# Antibody variants against the copper chaperone CopZ

The target is the copper chaperone CopZ from Bacillota: MENVTLSVKGMSCGHCVKAVEGGVGELNGVKSVEVSLEDAKVTVAFDPSQVTVEDIKEAIDDQGYDVA

The starting antibody Fv, numbered sequentially along its heavy (H:) and light (L:) chains, is: VH: DVHLQESGPGLVKPSQSLSLTCYVTGYSDLDRVFWTWIRQFPGNKLEWMGYIRKDGRTAYNPSLKNRISITRDTSKNQFFLKLNSVTAEDTASYYCAAFIPRYDVIEDYWGQGTTLTVSS VL: QIVLTQSPAIMSASPGEKVTLTCSASSTIVGDFLYWYQQKPGSSPKLWIYSASILASGVPARFSGSGSGTSYSLTISSLEAEDGASYFCHQRSRNAWTFGGGTKLEIK

Folding the sequences together gives this model.
């Protein structure tokens, strides 16, 4: 079980939180998703045998947000 | 504005493959687009067929997975649908569409649709 | 695959009436990935409402969307003749995107 914190730009509202949590949360192996709008950060707890950081970044990008 | 237009043969015989082209014009710098095919059957039911992303990643409707291929030509702003082993049940209007998430806004653009008939 | 059910298939109403169209999902739609499309005969569908409740550009304020989980609705507060169309709900979960069967709204 690992944690990653990603810098994510373009999130400005409550809808953004639901979109990122939903998109990342649908990935097999993701345990939790926490979005900080104020800090522009997304923290994900995940099982690295099932999902990669690249998969997580891709899921956020699919929602239209920039991942550093 | 992004404009999409479908082009294809109109008529295909059973057991053959249908091939459609989507021509994209207008704004062409859309990196986060889901380049999508959707069809509408007689009786108006809509079915998502699949999409292709800029990086070549595809997703397909599971009901079509063994028969469908979506590809794109990045140099010409075109993307393509191929559907193998067609039957009369594949008779529909076929739309290409661009679904574009942009931060807090979602835009989408649809072609006008092209009717494809599968008949002997 | 999430099945979206819209019932009835055809609904009639008069100008000035409040109209509510419903969409039921076979399982929870997370992330507010529920959309509504309006389609008039001879035209492609148009995005009308996204993220369950956000009106697409150019959509009149008399339209609203609501719902969460498995139950969603589109409401027209005071029907106008131009609102006669078919309305489809749509969801974009990662397994497969699906559409509801549609409700045709006829103006009396």
């Amino acid at each position: 079980m690992e944690n990653v914190t990603l810098s994510v730009k373009g999130m400005s509202c409550g809808h953004c939180v639901k979109a990122v949590e939903g998109g990342v949360g649908e990935l097999n192996g993701v345990k939790s998703v926490e979005v900080s709008l104020e800090d522009a950060k997304v923290t994900v707890a995940f099982d690295p045998s099932q999902v990669t950081v690249e998969d997580i970044k891709e899921a956020i990008d699919d929602q239209g947000y920039d991942v550093a | 504005d992004v404009h999409l237009q479908e082009s294809g043969p109109g008529l295909v015989k059973p057991s053959q493959s249908l091939s459609l082209t989507c021509y994209v014009t207008g704004y062409s710098d859309l990196d986060r687009v889901f380049w999508t095919w959707i069809r509408q059957f007689p009786g108006n039911k809509l079915e998502w067929m699949g999409y292709i992303r800029k990086d070549g990643r595809t997703a397909y409707n599971p009901s079509l997975k063994n028969r469908i291929s979506i590809t794109r030509d990045t140099s010409k702003n075109q993307f393509f649908l191929k559907l193998n082993s067609v039957t009369a049940e594949d008779t529909a209007s076929y739309y290409c569409a661009a679904f574009i998430p942009r931060y807090d806004v979602i835009e989408d653009y649809w072609g006008q649709g092209t009717t494809l008939t599968v008949s002997s | 695959q999430i099945v979206l059910t819209q019932s009835p298939a055809i609904m009639s109403a008069s100008p000035g009436e409040k109209v509510t169209l419903t969409c039921s999902a076979s399982s929870t739609i997370v992330g507010d990935f529920l959309y509504w499309y309006q389609q008039k005969p001879g035209s492609s569908p148009k995005l009308w409402i996204y993220s369950a409740s956000i009106l697409a550009s150019g959509v009149p304020a008399r339209f609203s969307g609501s719902g969460s989980g498995t139950s969603y609705s589109l409401t027209i507060s005071s029907l106008e003749a131009e609102d006669g169309a078919s309305y489809f709900c749509h969801q974009r979960s990662r397994n497969a995107w699906t559409f509801g069967g549609g409700t045709k709204l006829e103006i009396k």

Every structure and binding outcome described here is a computed prediction, not a measurement.

1. L:R94N replaces an arginine in CDR-L3 that lies against target residues E26 and L27 and makes a backbone hydrogen bond to E26 (residues without a chain prefix are always the target's). Predicted affinity decreases sharply relative to the starting design, which remains the current lead. The variant has no reliable pose, so its contacts cannot be read. Asparagine is short and neutral, and probably lacks both the reach and the positive charge that suit this acidic surface.

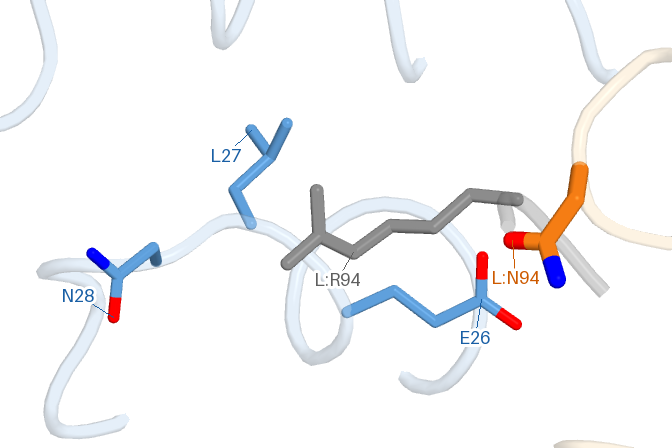
Position L:94 in the L:R94N change, near E26, L27 and N28, with the old side chain in gray, the new one in orange and target residues in blue. Each close-up shows one of several predicted models, with close polar atoms joined by dashes; the text follows the consensus of the predictions, so the two can differ.

2. H:R32K alters a CDR-H1 arginine that forms salt bridges with D61 and D66, rests on G64 and hydrogen-bonds to the backbone of G64 and Y65. The change is predicted to be helpful, and the variant becomes the current lead. Lysine keeps the salt bridges and lies against D61 and G64, although the backbone hydrogen bonds disappear and H:Y103 stops packing on D66. These contacts do not fully explain the gain; a compact amine may simply fit between the aspartates better than a broad guanidinium group.

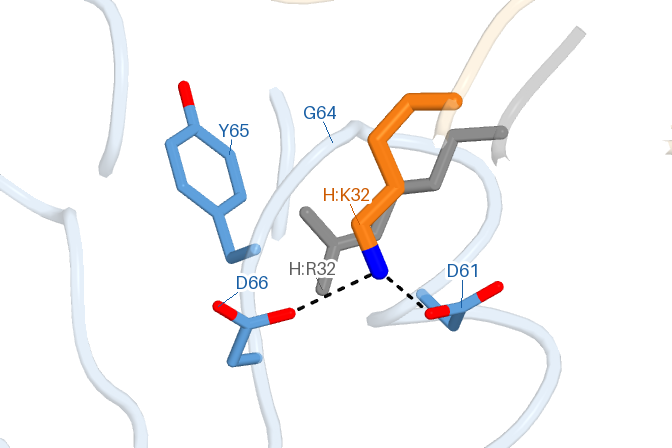
The H:R32K change, shown with D61, G64, Y65 and D66.

3. L:S93L enlarges a CDR-L3 serine that only grazes E26. The calculation disfavors it, and the current lead stands. Leucine makes no more contact than serine does, while L:V30 and L:R94 both lose their packing on E26. The added bulk seems to disturb its neighbors without finding a nonpolar surface of its own.

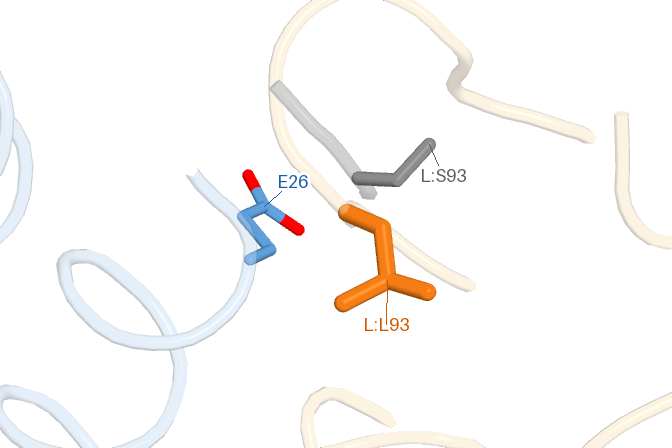
The L:S93L change beside E26.

4. L:V30A trims a CDR-L1 valine that sits against G22 and E26 on a target helix. The change is predicted to be harmless but brings no gain, so valine stays. Alanine still touches E26 and gives up G22, which suggests that the valine's contact with the glycine contributes little.

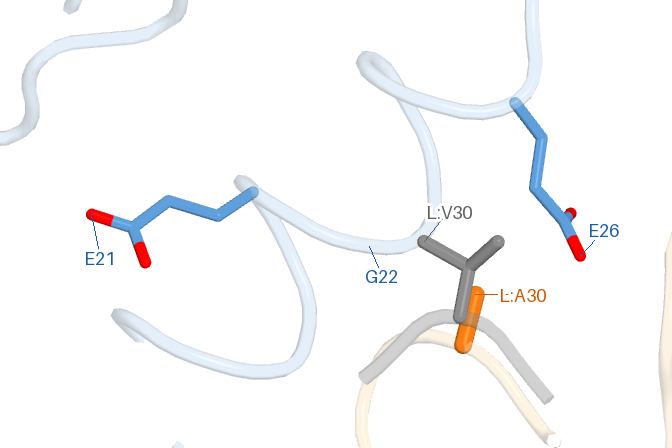
The L:V30A change, with E21, G22 and E26.

5. H:F34G and H:R53Y are made together. The CDR-H1 phenylalanine packs against D62, and the CDR-H2 arginine forms salt bridges with D61 and D62. The pair is predicted to be very harmful and is dropped. No dependable pose emerges. Removing a ring and a positive charge plausibly leaves this acidic helix without a matching surface, but the damage cannot be apportioned between the changes.

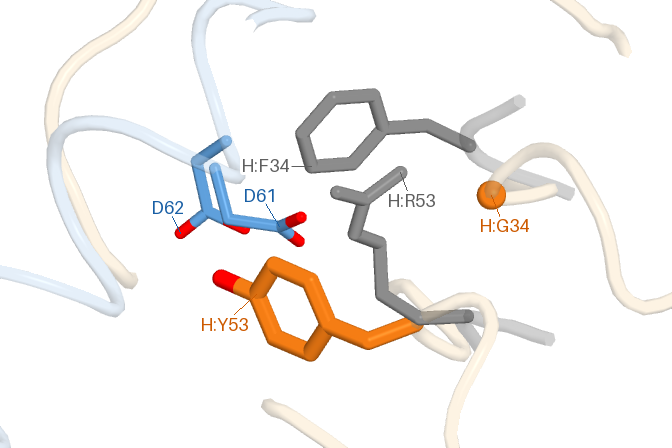
H:F34G and H:R53Y near D61 and D62, with the variant superimposed on the earlier design's pose.

6. H:P101V exchanges a CDR-H3 proline that rests on Q63 and G64, where a target helix runs into a loop. Predicted affinity increases, making this variant the current lead. Valine touches only Q63, but H:K32 gains a hydrogen bond to the backbone of Y65. The benefit may therefore be indirect: releasing the proline's backbone constraint could let the neighboring antibody loops settle more comfortably.

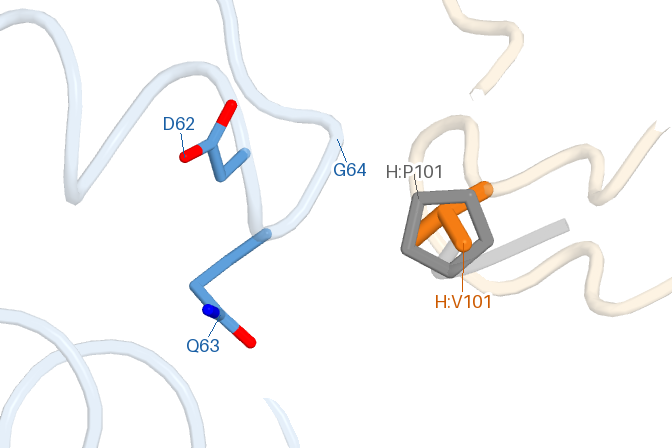
The H:P101V change, with D62, Q63 and G64.

7. H:F34W is combined with L:R94L. The phenylalanine lies against D62. The arginine retains its contacts with E26 and L27, and in the current lead it also forms salt bridges with E58 and D62. The calculation strongly disfavors the combination, and neither change is kept. Tryptophan still packs on D62. Leucine preserves the packing and backbone hydrogen bond at E26 but loses L27 and the salt bridges, and H:K32 loses its bond to Y65. The missing charge is a likely contributor, in keeping with variant 1, though the larger ring may share the blame.

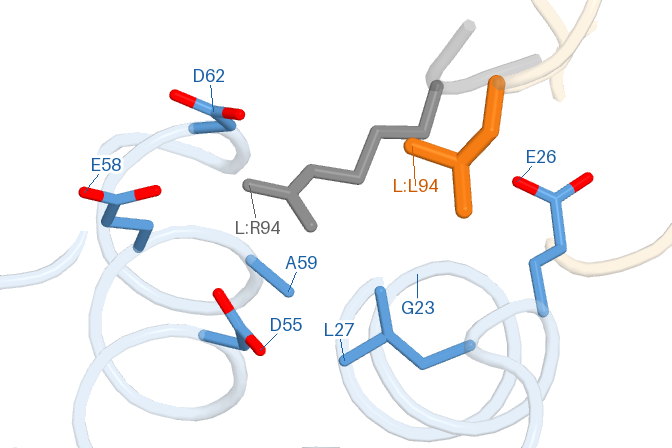
The L:R94L change, surrounded by target residues G23, E26, L27, D55, E58, A59 and D62.

8. H:D55K in CDR-H2 and H:E107M in CDR-H3 replace acidic residues that have no persistent target contact in the current lead, although H:D55 lies near E58 in the starting design. Together they are favored by the calculation, and both enter the current lead. Neither new side chain makes a lasting contact, and H:R57 no longer packs on E58, so direct contacts do not account for the improvement. A more positive antibody may be better attracted to the acidic target from a distance. Which change matters more is unknown.

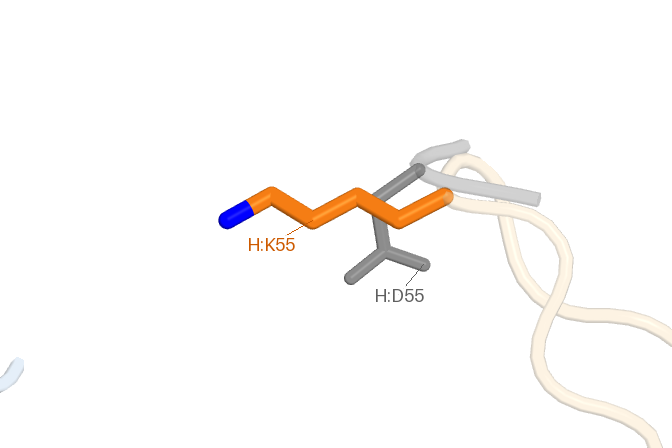
The H:D55K change, with no target residue close enough to be drawn.

9. L:S53D puts a carboxylate on a CDR-L2 serine that does not regularly touch the target. Predicted affinity is essentially unchanged, and serine is retained. The aspartate does form a hydrogen bond with the target's H15. At the edge of an interface, such a bond may do little more than replace one with water.

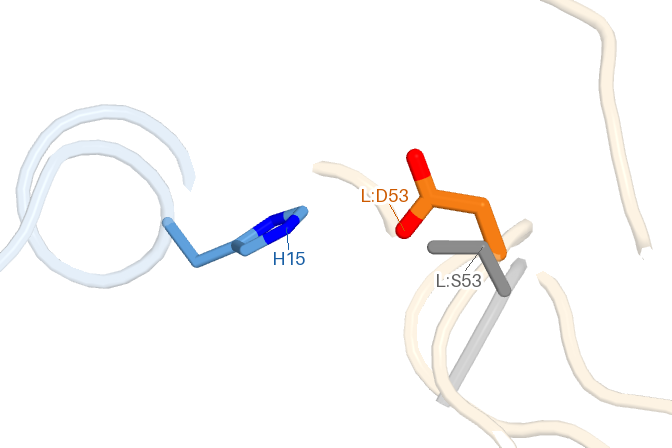
The L:S53D change beside the target's H15.

10. H:R53I removes the CDR-H2 arginine that pairs with D61 and D62, this time with no accompanying change. It is predicted to be harmful, and the current lead is unaltered. Isoleucine has no stable contact with the target. A short hydrocarbon branch can neither reach the carboxylates nor balance their charge, so the lost salt bridges are the likely cause. The same loss may contribute to the result of variant 5.

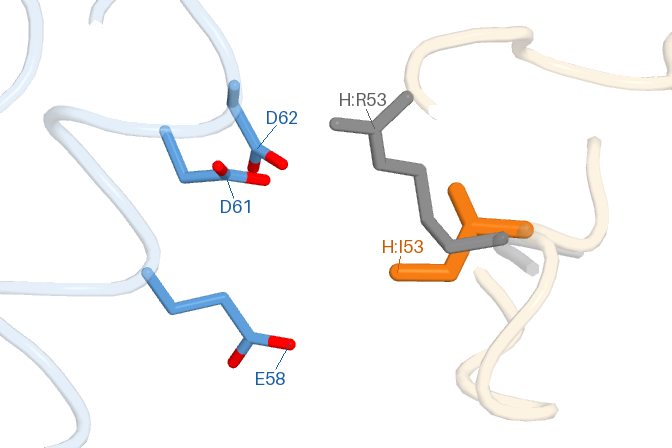
The H:R53I change, with E58, D61 and D62.

11. H:F34R and H:Y103H replace aromatic residues. The phenylalanine packs on D62, while the CDR-H3 tyrosine lies against G10, Y65 and D66, hydrogen-bonds to D66 and makes a backbone-to-backbone hydrogen bond with G64. Predicted affinity decreases steeply, and both original residues stay. The new arginine packs on D62, forms a salt bridge with it and bonds to its backbone. Histidine, however, keeps only the backbone bond to G64, and H:K32 loses its bond to Y65. The smaller ring probably fails to cover the target loops, but an arginine crowded among other positive residues could also be costly. A new salt bridge is evidently no guarantee of a better prediction.

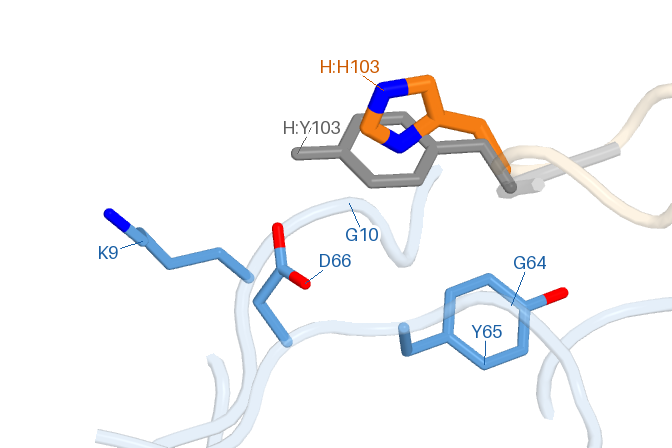
The H:Y103H change, with K9, G10, G64, Y65 and D66.

12. L:S51H substitutes a CDR-L2 serine that touches and hydrogen-bonds to the target's H15. The calculation shows no real preference, so the current lead keeps serine. The new histidine merely brushes H15, and the hydrogen bond is gone. As in variant 9, a bond to this residue appears to carry little weight.

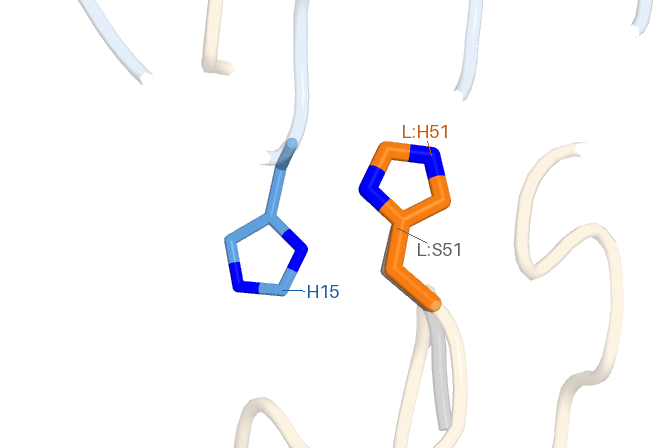
The L:S51H change beside the target's H15.

13. L:D32E lengthens a CDR-L1 aspartate that forms a salt bridge with K18. The change is predicted to be harmless, without enough benefit to be adopted. Glutamate keeps the salt bridge, packs against K18 and adds a hydrogen bond to H15. Either acid can reach the lysine, and the extra contacts may be offset by the cost of ordering a more flexible side chain.

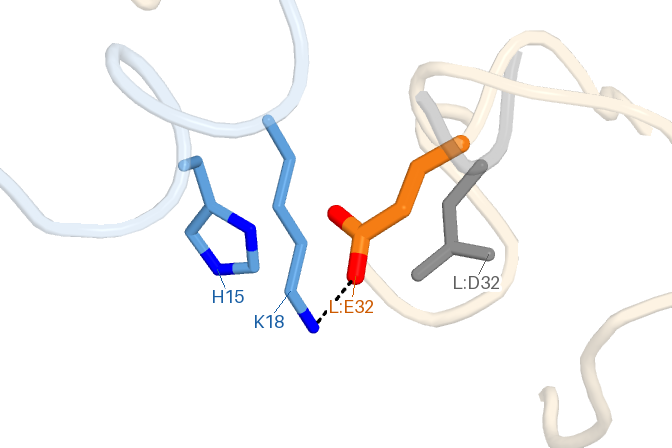
The L:D32E change, with the target's H15 and K18.

14. H:D31Y replaces a CDR-H1 aspartate that adjoins H:K32 but has no lasting contact with the target. The variant is disfavored by the calculation and set aside. Tyrosine finds no steady partner either. H:V101 gains contact with G64, while H:K32 loses its bond to the Y65 backbone, so the ring may be shifting the loop, though the contacts leave the cause uncertain. Removing a negative charge is not always favorable, even against this acidic target.

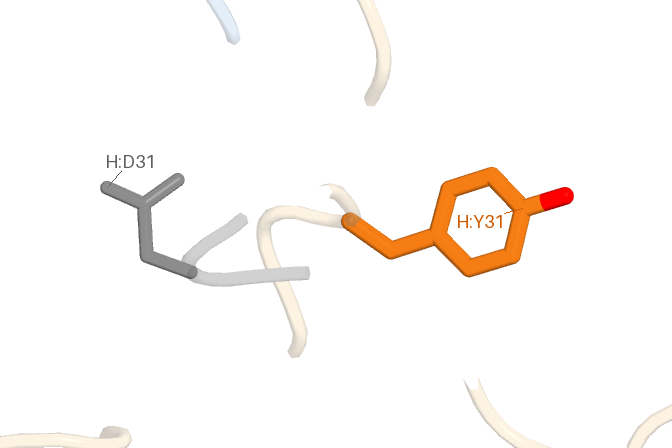
The H:D31Y change, with the old binder superimposed on the new pose and no target residue near enough to be drawn.

15. H:K32R returns arginine to a position where lysine now forms salt bridges with D61 and D66, packs on D61 and G64, and bonds to the Y65 backbone. Predicted affinity decreases greatly, and lysine is kept. Arginine retains the salt bridges and the contact with G64, but loses the packing on D61 and the bond to Y65; H:D104 also loses its hydrogen bond to S12. Together with variant 2, this suggests that the site selects for shape as well as charge.

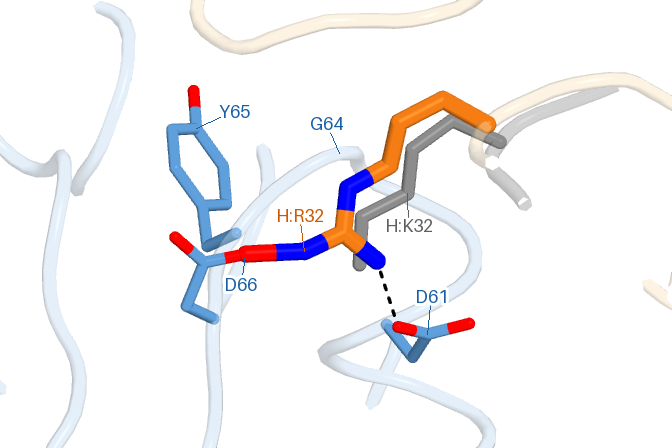
The H:K32R change, shown with D61, G64, Y65 and D66.

The best design overall is variant 8, which carries H:R32K, H:D55K, H:P101V and H:E107M. The calculation favors it by a wide margin over the starting design, and its interface is modelled with moderate confidence.

Its sequences are: VH: DVHLQESGPGLVKPSQSLSLTCYVTGYSDLDKVFWTWIRQFPGNKLEWMGYIRKKGRTAYNPSLKNRISITRDTSKNQFFLKLNSVTAEDTASYYCAAFIVRYDVIMDYWGQGTTLTVSS VL: QIVLTQSPAIMSASPGEKVTLTCSASSTIVGDFLYWYQQKPGSSPKLWIYSASILASGVPARFSGSGSGTSYSLTISSLEAEDGASYFCHQRSRNAWTFGGGTKLEIK

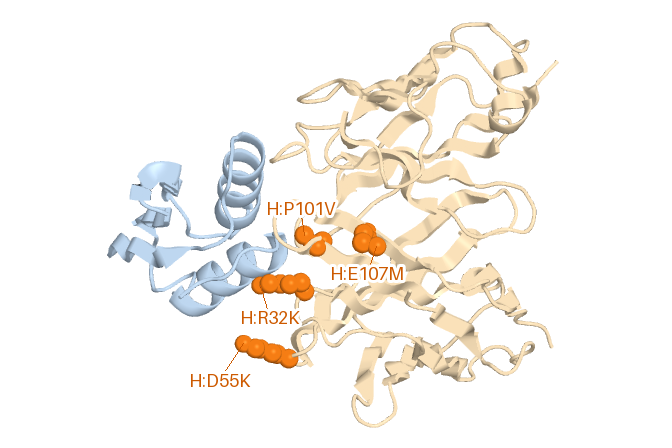
The whole final complex, with the target in pale blue, the binder in pale orange and the side chains that differ from the start as orange spheres.

Against CopZ, the predictions favor long, positively charged side chains facing the acidic stretch of E58, D61, D62 and D66. They prefer lysine to arginine at H:32, between D61 and D66, and support arginine at H:53, facing D61 and D62, and at L:94, which spans from E26 and L27 to D62. H:R57 and H:R102 add salt bridges in the final model, though neither is varied. Valine is preferred to proline at H:101, against Q63, and the less acidic combination of H:K55 and H:M107 is favored despite lacking steady contacts.

The aromatic residues H:Y103, across the G10 and G64–D66 loops, and H:F34, on D62, are best retained, with the caution that they are only ever changed alongside another residue. The light chain's contacts with H15, K18 and G22 are more forgiving: either acid serves at L:32, and the changes at L:30, L:51 and L:53 make little predicted difference. The calculations advise against neutral replacements for the arginines at H:53 and L:94, and against bulky residues at L:93 or H:31, where they find nothing new to pack against.